The target is a YdhG-like domain-containing protein from the Terrabacteria group.

Target sequence: MEVDDYISSYPGEIQEILQEVRRRIHEAVPGAGEKTSYRIPTFTLDGKYFVYMAAWKKHLSVYPVPAGMEQELAPYLAAKGTLRFMFDKPIPYELIAEVAKRLAGNRR

Starting nanobody, numbered sequentially along its chain: QVQLVESGGGLVRTGGSLRLSCAASGSDSLFLVFKWYRQAPGLQREWIATIERGAPTKYASSVEGRFTGSRENEETVYLYLNNLEPEDTAVYYCEVELQESGKTYWGQGTQVTVSS

Structure prediction before any mutation:
Amino acid sequence: MEVDDYISSYPGEIQEILQEVRRRIHEAVPGAGEKTSYRIPTFTLDGKYFVYMAAWKKHLSVYPVPAGMEQELAPYLAAKGTLRFMFDKPIPYELIAEVAKRLAGNRR
Amino acid sequence: QVQLVESGGGLVRTGGSLRLSCAASGSDSLFLVFKWYRQAPGLQREWIATIERGAPTKYASSVEGRFTGSRENEETVYLYLNNLEPEDTAVYYCEVELQESGKTYWGQGTQVTVSS
């Protein structure tokens, strides 16, 4: 499985983080599918990509930044359209799940 | 508007090392492909490396084993130049391609000069 292969290529502690984010996204967005695009995990709903995640050496990135959450997400904003969560800090799984839910629910 | 800034060039003796960097801005697309080229005076621009997310860096045979590319985040790539020789003297350019549109952008280049 493409997403499983991606996750298994990382060290165990990073694998745990990626699996928990994956689980939280599926819980937040019932019916979401998965695939790999540009070699990173991509989540889909009704054939549309809505959120991506990628592990880098020291951080997890989530893309894109949803509209309407700018204040809540301010501590995690990085490159344009990128949320960055450092592996050496607590990962805000509930916030990430809310990001995914917002992105899946159609922008207004 | 995508903008590219290369840096890290300079004067170095034969056998020396440099780290070049290329930083892209102005795009929120994670679908960037970065390439390094170089151009010595009077010669055509030569491809030397392609850096993609999640794939091994590809190298021209002229630099393989001496140069190492890396990409540690969405907007920045590095090219480590080791065991430099005078024939490596050139302006080094970064190119980024937006995979969705096929459009490419180039930096201004950074000069590398290797003295004997």

All structures and binding effects here are computed predictions, not measurements.

## Design 1: F31L+A55N

In the starting binder, F31 in CDR1 packs against target Y38 and Y52, while A55 in CDR2 grazes target R39. F31L+A55N gives a predicted loss of affinity and is dropped. The complex cannot be modeled reliably. Losing an aromatic ring beside the tyrosines may be responsible, but neither change is tested alone.

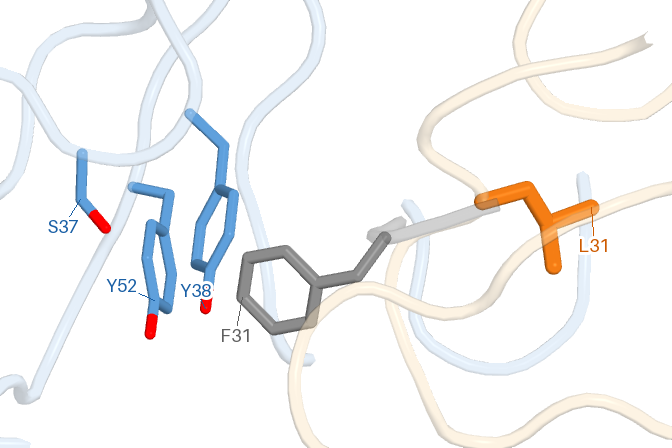
F31L beside target S37, Y38 and Y52, with the old side chain gray, the new one orange and target residues blue. Each close-up shows one of several predicted models, with close polar atoms joined by dashes; only those that persist from model to model count as bonds in the text.

## Design 2: R53L

Binder R53 in CDR2 rests on target I40 and W56 and hydrogen-bonds to target Y6 and the A55 backbone. Predicted affinity decreases with R53L, so arginine stays. No dependable binding mode emerges. Leucine is shorter and cannot form side-chain hydrogen bonds, which probably leaves this site poorly satisfied.

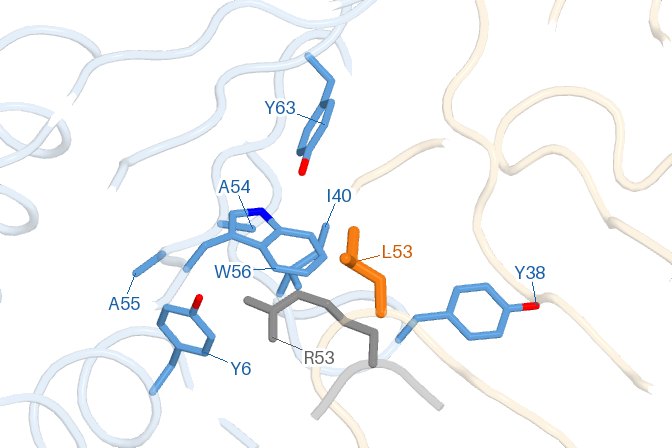
R53L among target Y6, I40, A55 and W56.

## Design 3: G54N

G54N adds a side chain in CDR2, where glycine only brushes target R39. The result is a predicted gain, making this the best design so far.

N54 lies loosely against target Y6, Y10, R39 and A55. Elsewhere, binder E52 gains a salt bridge to target R39, while binder L32 packs against target Y38 and binder R53 bonds to its backbone. Binder F31 loses its tyrosine packing, and E74 its hydrogen bond to target W56. The benefit may be indirect, since replacing glycine restricts a loop's conformations.

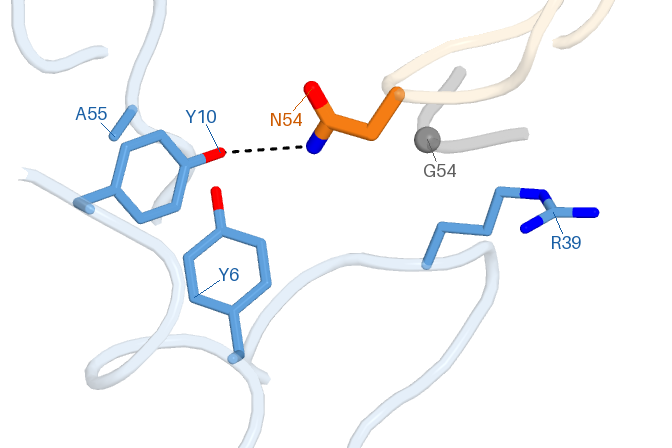
G54N near target Y6, Y10, R39 and A55.

## Design 4: E100W

Binder E100 in CDR3 hydrogen-bonds to target Y49 and Y52 and leans on Y49. E100W is expected to reduce affinity and is not kept. Tryptophan packs against target Y52 without those bonds, and binder L30 and Q99 lose contact with that tyrosine. The bulky ring may displace its neighbors, outweighing new hydrogen bonds from binder N54 and E74.

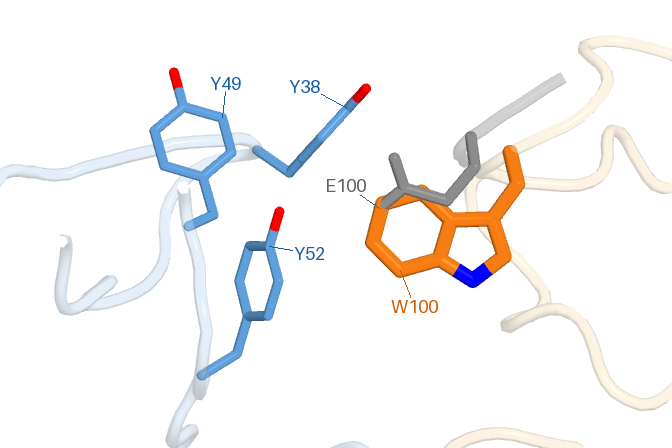
E100W with target Y38, Y49 and Y52.

## Design 5: Q99I

Q99I replaces a CDR3 glutamine that lies against target Y38 and hydrogen-bonds to target Y52. A large predicted loss follows, and Q99 is retained. The binder's placement becomes uncertain. Branched, nonpolar isoleucine likely lacks the reach and polar tip needed to engage both tyrosines.

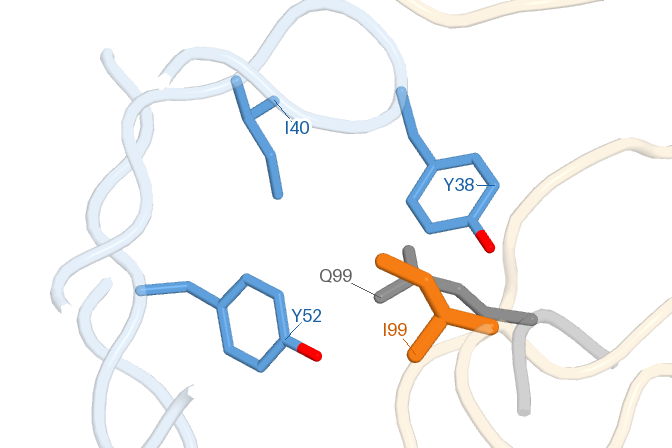
Q99I beside target Y38, I40 and Y52.

## Design 6: N54L+E100Q

Binder N54 lightly touches the patch around target R39, and binder E100 bonds to target Y49 and Y52. With N54L+E100Q, predicted affinity decreases sharply, and both changes are discarded. There is no reliable model of the new contacts. Lost polarity at 54, lost charge at 100 or both could contribute.

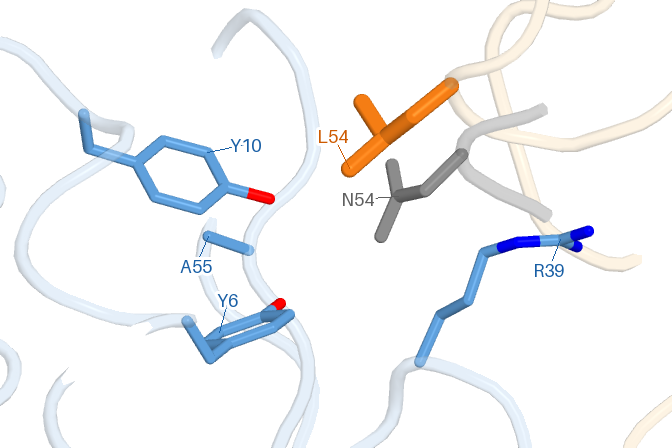
N54L near target Y6, Y10, R39 and A55.

## Design 7: G26Q

G26 in CDR1 makes only glancing contact with target K80. G26Q produces a predicted loss and is set aside. Glutamine packs against target A79 and hydrogen-bonds to the K80 backbone, so the contacts do not explain the result. The loop may need a backbone shape that glycine adopts more easily.

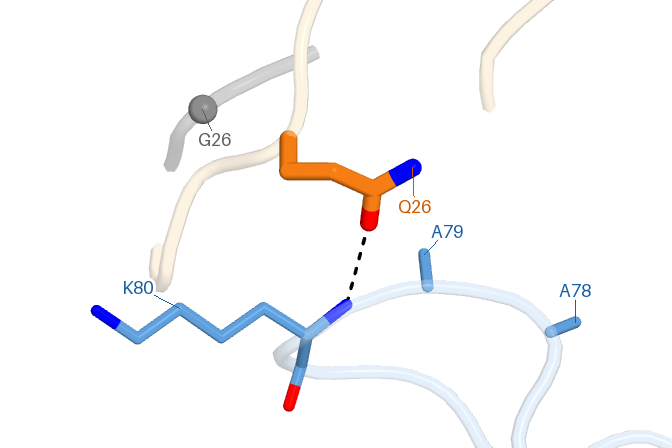
G26Q next to target A78, A79 and K80.

## Design 8: L32M

Binder L32 in CDR1 rests against target Y38. L32M leaves predicted affinity essentially unchanged, and leucine stays. Methionine finds no steady partner. Binder F31 regains target Y38 and Y52, but other contacts disappear, including the salt bridge from binder E75 to target R84. These shifts may roughly cancel.

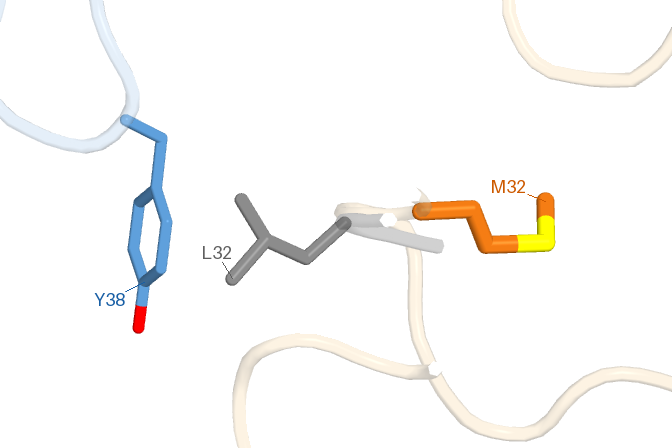
L32M beside target Y38.

## Design 9: N54G+Q99G

N54G+Q99G removes the binder side chains that graze target R39 and engage target Y38 and Y52, respectively. The pair is expected to reduce affinity greatly and is rejected. No convincing complex is obtained. Reversing the earlier gain at 54 probably compounds the loss of the Q99 contacts, and the glycines may loosen both loops.

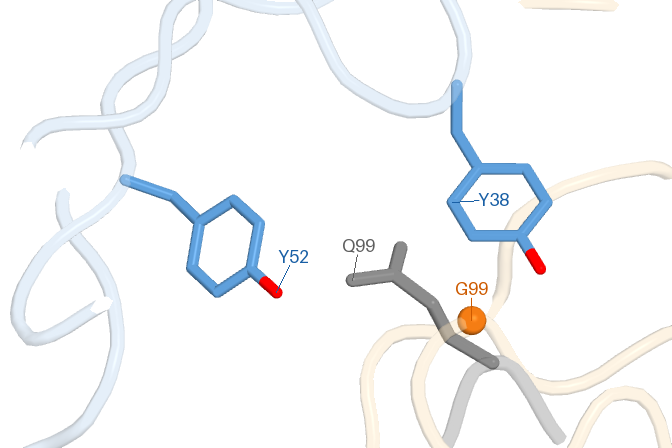
Q99G with target Y38 and Y52.

## Design 10: D28A+L32P

In CDR1, D28 packs against target K80 and L32 against target Y38. D28A+L32P brings a large predicted loss, so neither is adopted. The bound arrangement is unresolved. Proline could distort the loop, and alanine removes a negative charge near lysine, but their effects cannot be separated.

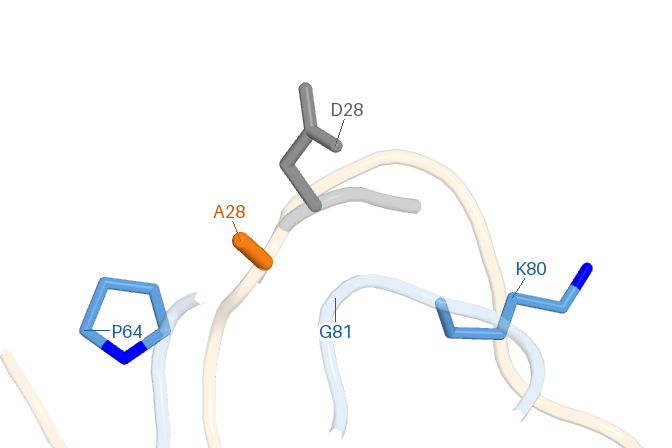
D28A near target P64, K80 and G81.

## Design 11: L30A

L30A shortens a CDR1 side chain lying against target Y52 and Y63. Predicted affinity decreases steeply, and the change is dropped. The binder cannot be placed with confidence. A methyl group is probably too small to cover these aromatic rings, suggesting that position 30 is a hydrophobic anchor.

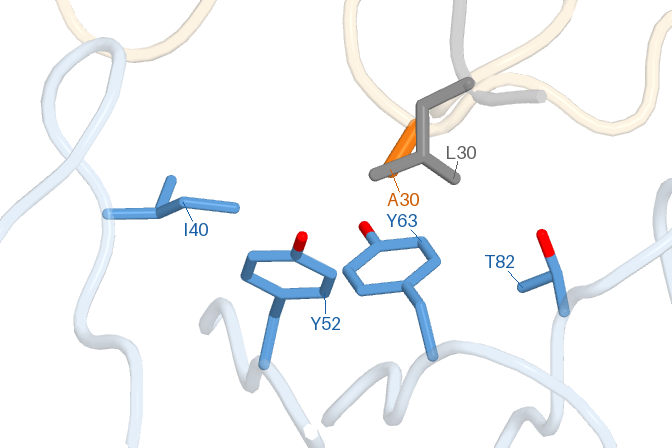
L30A among target I40, Y52, Y63 and T82.

## Design 12: S27Q+E52W

Binder S27 skims target K80, and binder E52 forms a salt bridge with target R39. S27Q+E52W yields a predicted loss and is not carried forward. Q27 remains peripheral, while W52 packs against the target arginine. Trading a charge pair for packing is a plausible cause, although E52W is not tested alone.

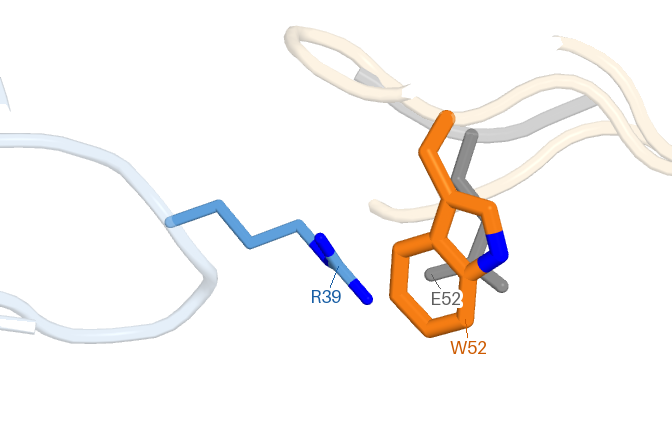
E52W beside target R39.

## Design 13: L32I

L32I moves the branch point of the binder side chain that contacts target Y38. It is expected to reduce affinity substantially, and L32 remains. Modeling yields no trustworthy interface. Because methionine is tolerated without steady target contact, the likelier problem is that branching next to the backbone disturbs CDR1.

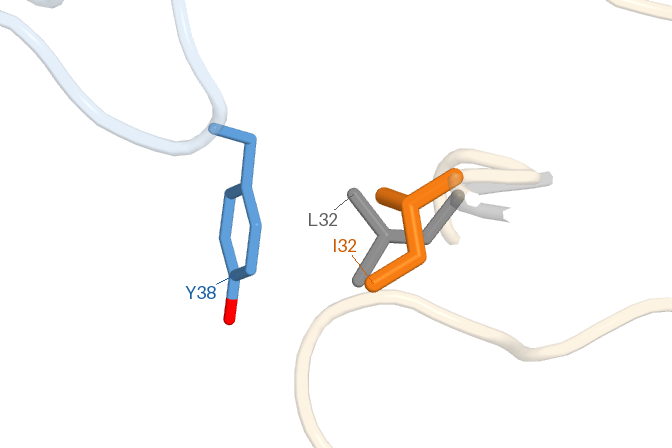
L32I next to target Y38.

## Design 14: L30M+E100R

Binder L30 contacts target Y52 and Y63, while binder E100 hydrogen-bonds to target Y49 and Y52. Predicted affinity increases with L30M+E100R, and both join G54N in the best design so far.

M30 retains leucine's partners and also reaches target Y38 and I40, whereas R100 has no stable contact in this model. Binder S29 gains hydrogen bonds to target T82 and the K80 backbone, though binder L32 loses its packing and Q99 its hydrogen bond. Flexible methionine may fit the hydrophobic surface better, but either change could account for the gain.

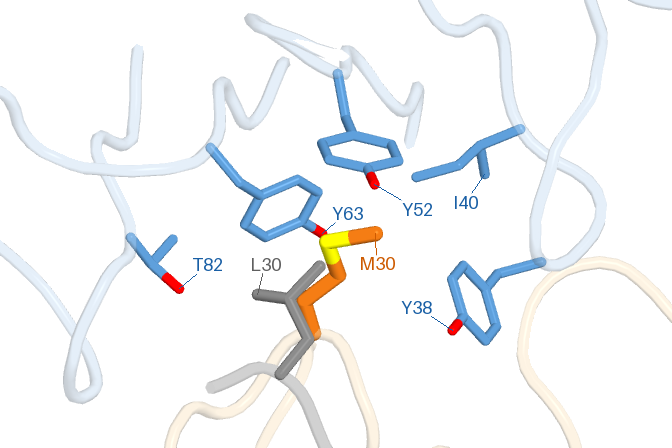
L30M among target Y38, I40, Y52 and Y63.

## Design 15: S29L+R53Y

Binder S29 now bonds to target K80 and T82, while binder R53 lies on target I40 and W56 and bonds to the Y38 backbone. S29L+R53Y is expected to enhance affinity and becomes the best design so far.

L29 gives up serine's bonds and only brushes target A79. Y53 packs against target Y6, R39, I40, A54 and W56, and hydrogen-bonds to target Y6, Y10 and the A55 backbone. Binder F31 picks up target I40 and Y52 as binder M30 leaves target Y38 and Y52. Tyrosine's ring and hydroxyl appear to suit this partly polar pocket, although the contribution of S29L is unknown.

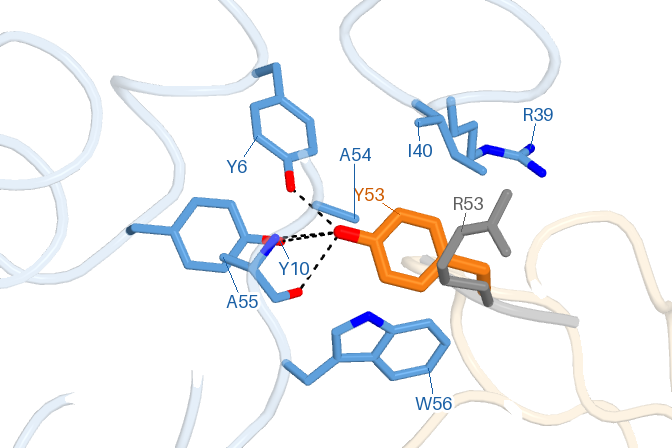
R53Y surrounded by target Y6, Y10, R39, I40, A54, A55 and W56.

## Design 16: A55H

Binder A55 in CDR2 makes marginal contact with target R39. A55H has a neutral predicted effect and is not kept. Histidine both packs against and hydrogen-bonds to that arginine. The cost of removing water from these polar groups may offset the added contacts.

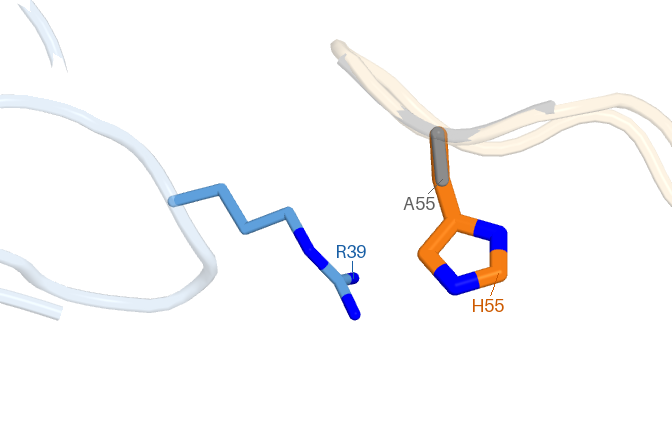
Binder A55H beside target R39.

## Design 17: S27F+Y53I

Binder S27 grazes target K80, and Y53 fills the pocket between target Y6 and W56. The outcome of S27F+Y53I is a predicted loss, and both are dropped. F27 only skims target A79 and K80. I53 keeps packing against target I40 and W56 but loses tyrosine's other contacts, including every hydrogen bond, which is the likelier cause.

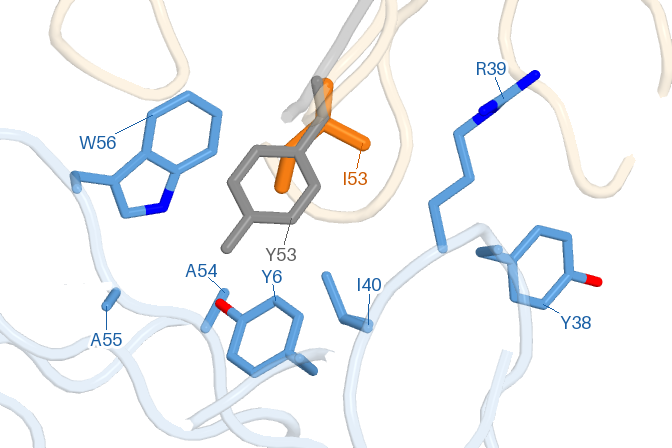
Y53I, from S27F+Y53I, with target Y6, I40, A55 and W56.

## Design 18: Y53I+R100F

In the best design so far, Y53 occupies its pocket, and R100 now lies against target Y38 and hydrogen-bonds to target Y52. Predicted affinity decreases greatly with Y53I+R100F, and the pair is discarded. I53 touches target R39, I40 and W56, and F100 touches target Y38, but neither side chain can hydrogen-bond. Losing polar contacts at both sites may explain the larger loss than in design 17.

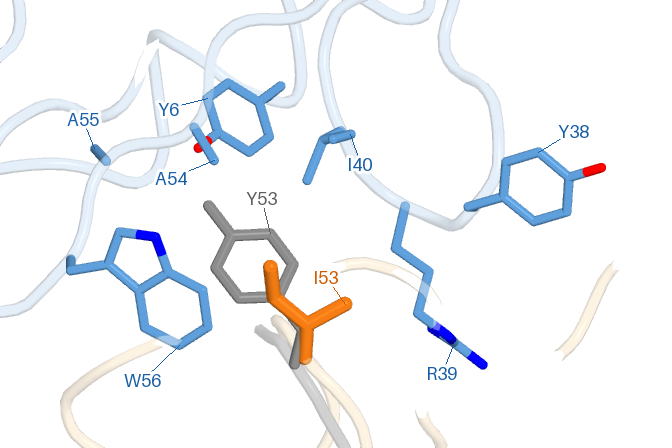
Y53I, from Y53I+R100F, with target Y6, R39, I40 and W56.

## Design 19: Y53P

Y53P replaces the binder tyrosine that bonds to target Y6, Y10 and A55. The change is expected to reduce affinity, so Y53 stays. Proline packs only against target I40, and binder E72 loses a salt bridge to target K57. Binder N54 gains contacts with target Y6 and S9, apparently too little to compensate for an underfilled pocket.

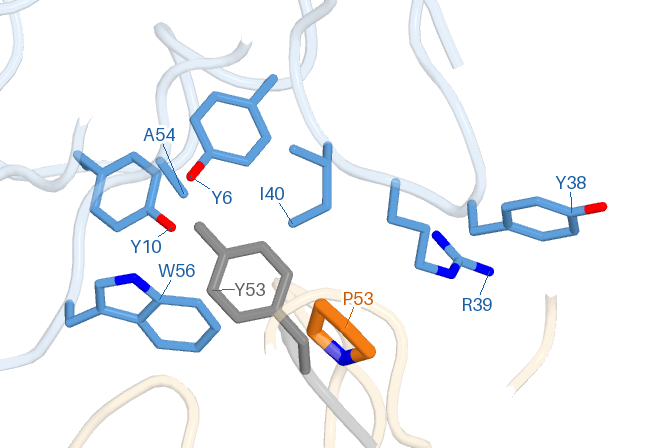
Y53P near target Y6, Y10, I40 and W56.

## Final design and target preferences

Design 15 is the best overall. It carries S29L+L30M+R53Y+G54N+E100R, with a confidently modeled interface and a large predicted gain over the starting nanobody.

Final sequence: QVQLVESGGGLVRTGGSLRLSCAASGSDLMFLVFKWYRQAPGLQREWIATIEYNAPTKYASSVEGRFTGSRENEETVYLYLNNLEPEDTAVYYCEVELQRSGKTYWGQGTQVTVSS

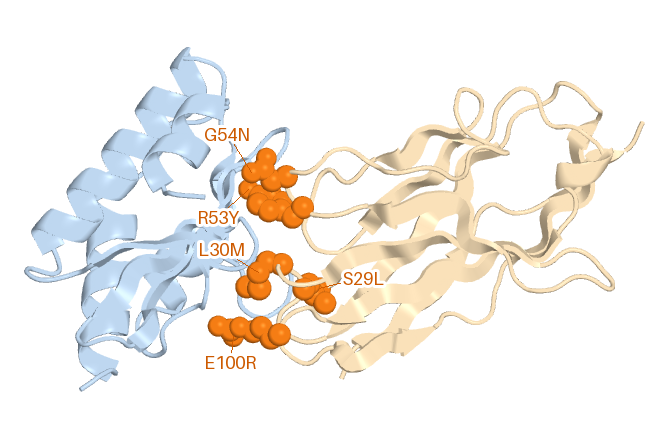
The final complex, with the target pale blue, the binder pale orange and side chains that differ from the start as orange spheres.

The predictions favor a binder that covers target Y38, I40, Y52 and Y63 with sizable hydrophobic side chains, here M30 and F31. Beside these, long polar residues such as binder Q99 and R100 can lie against target Y38, with R100 also bonding to target Y52. In CDR2, they favor tyrosine at 53, combining packing and hydrogen bonding between target Y6 and W56, and asparagine over glycine at 54. Of the retained changes, only G54N is tested alone.

The unchanged framework also carries part of the modeled interface. Binder R71 packs against target W56, binder E72 pairs with target K57, and binder E74 and E75 pair with target R84. E74 also hydrogen-bonds to target W56, S61 and Y63.

The predictions disfavor shrinking binder position 30, putting isoleucine at 32 or glutamine at 26, and replacing the hydrogen-bonding side chains at 53, 99 and 100 with the hydrophobic ones tried. Added contacts at the rim, at binder 26 or 55, bring no predicted gain. They favor filling the target's aromatic sites while preserving the hydrogen bonds around them.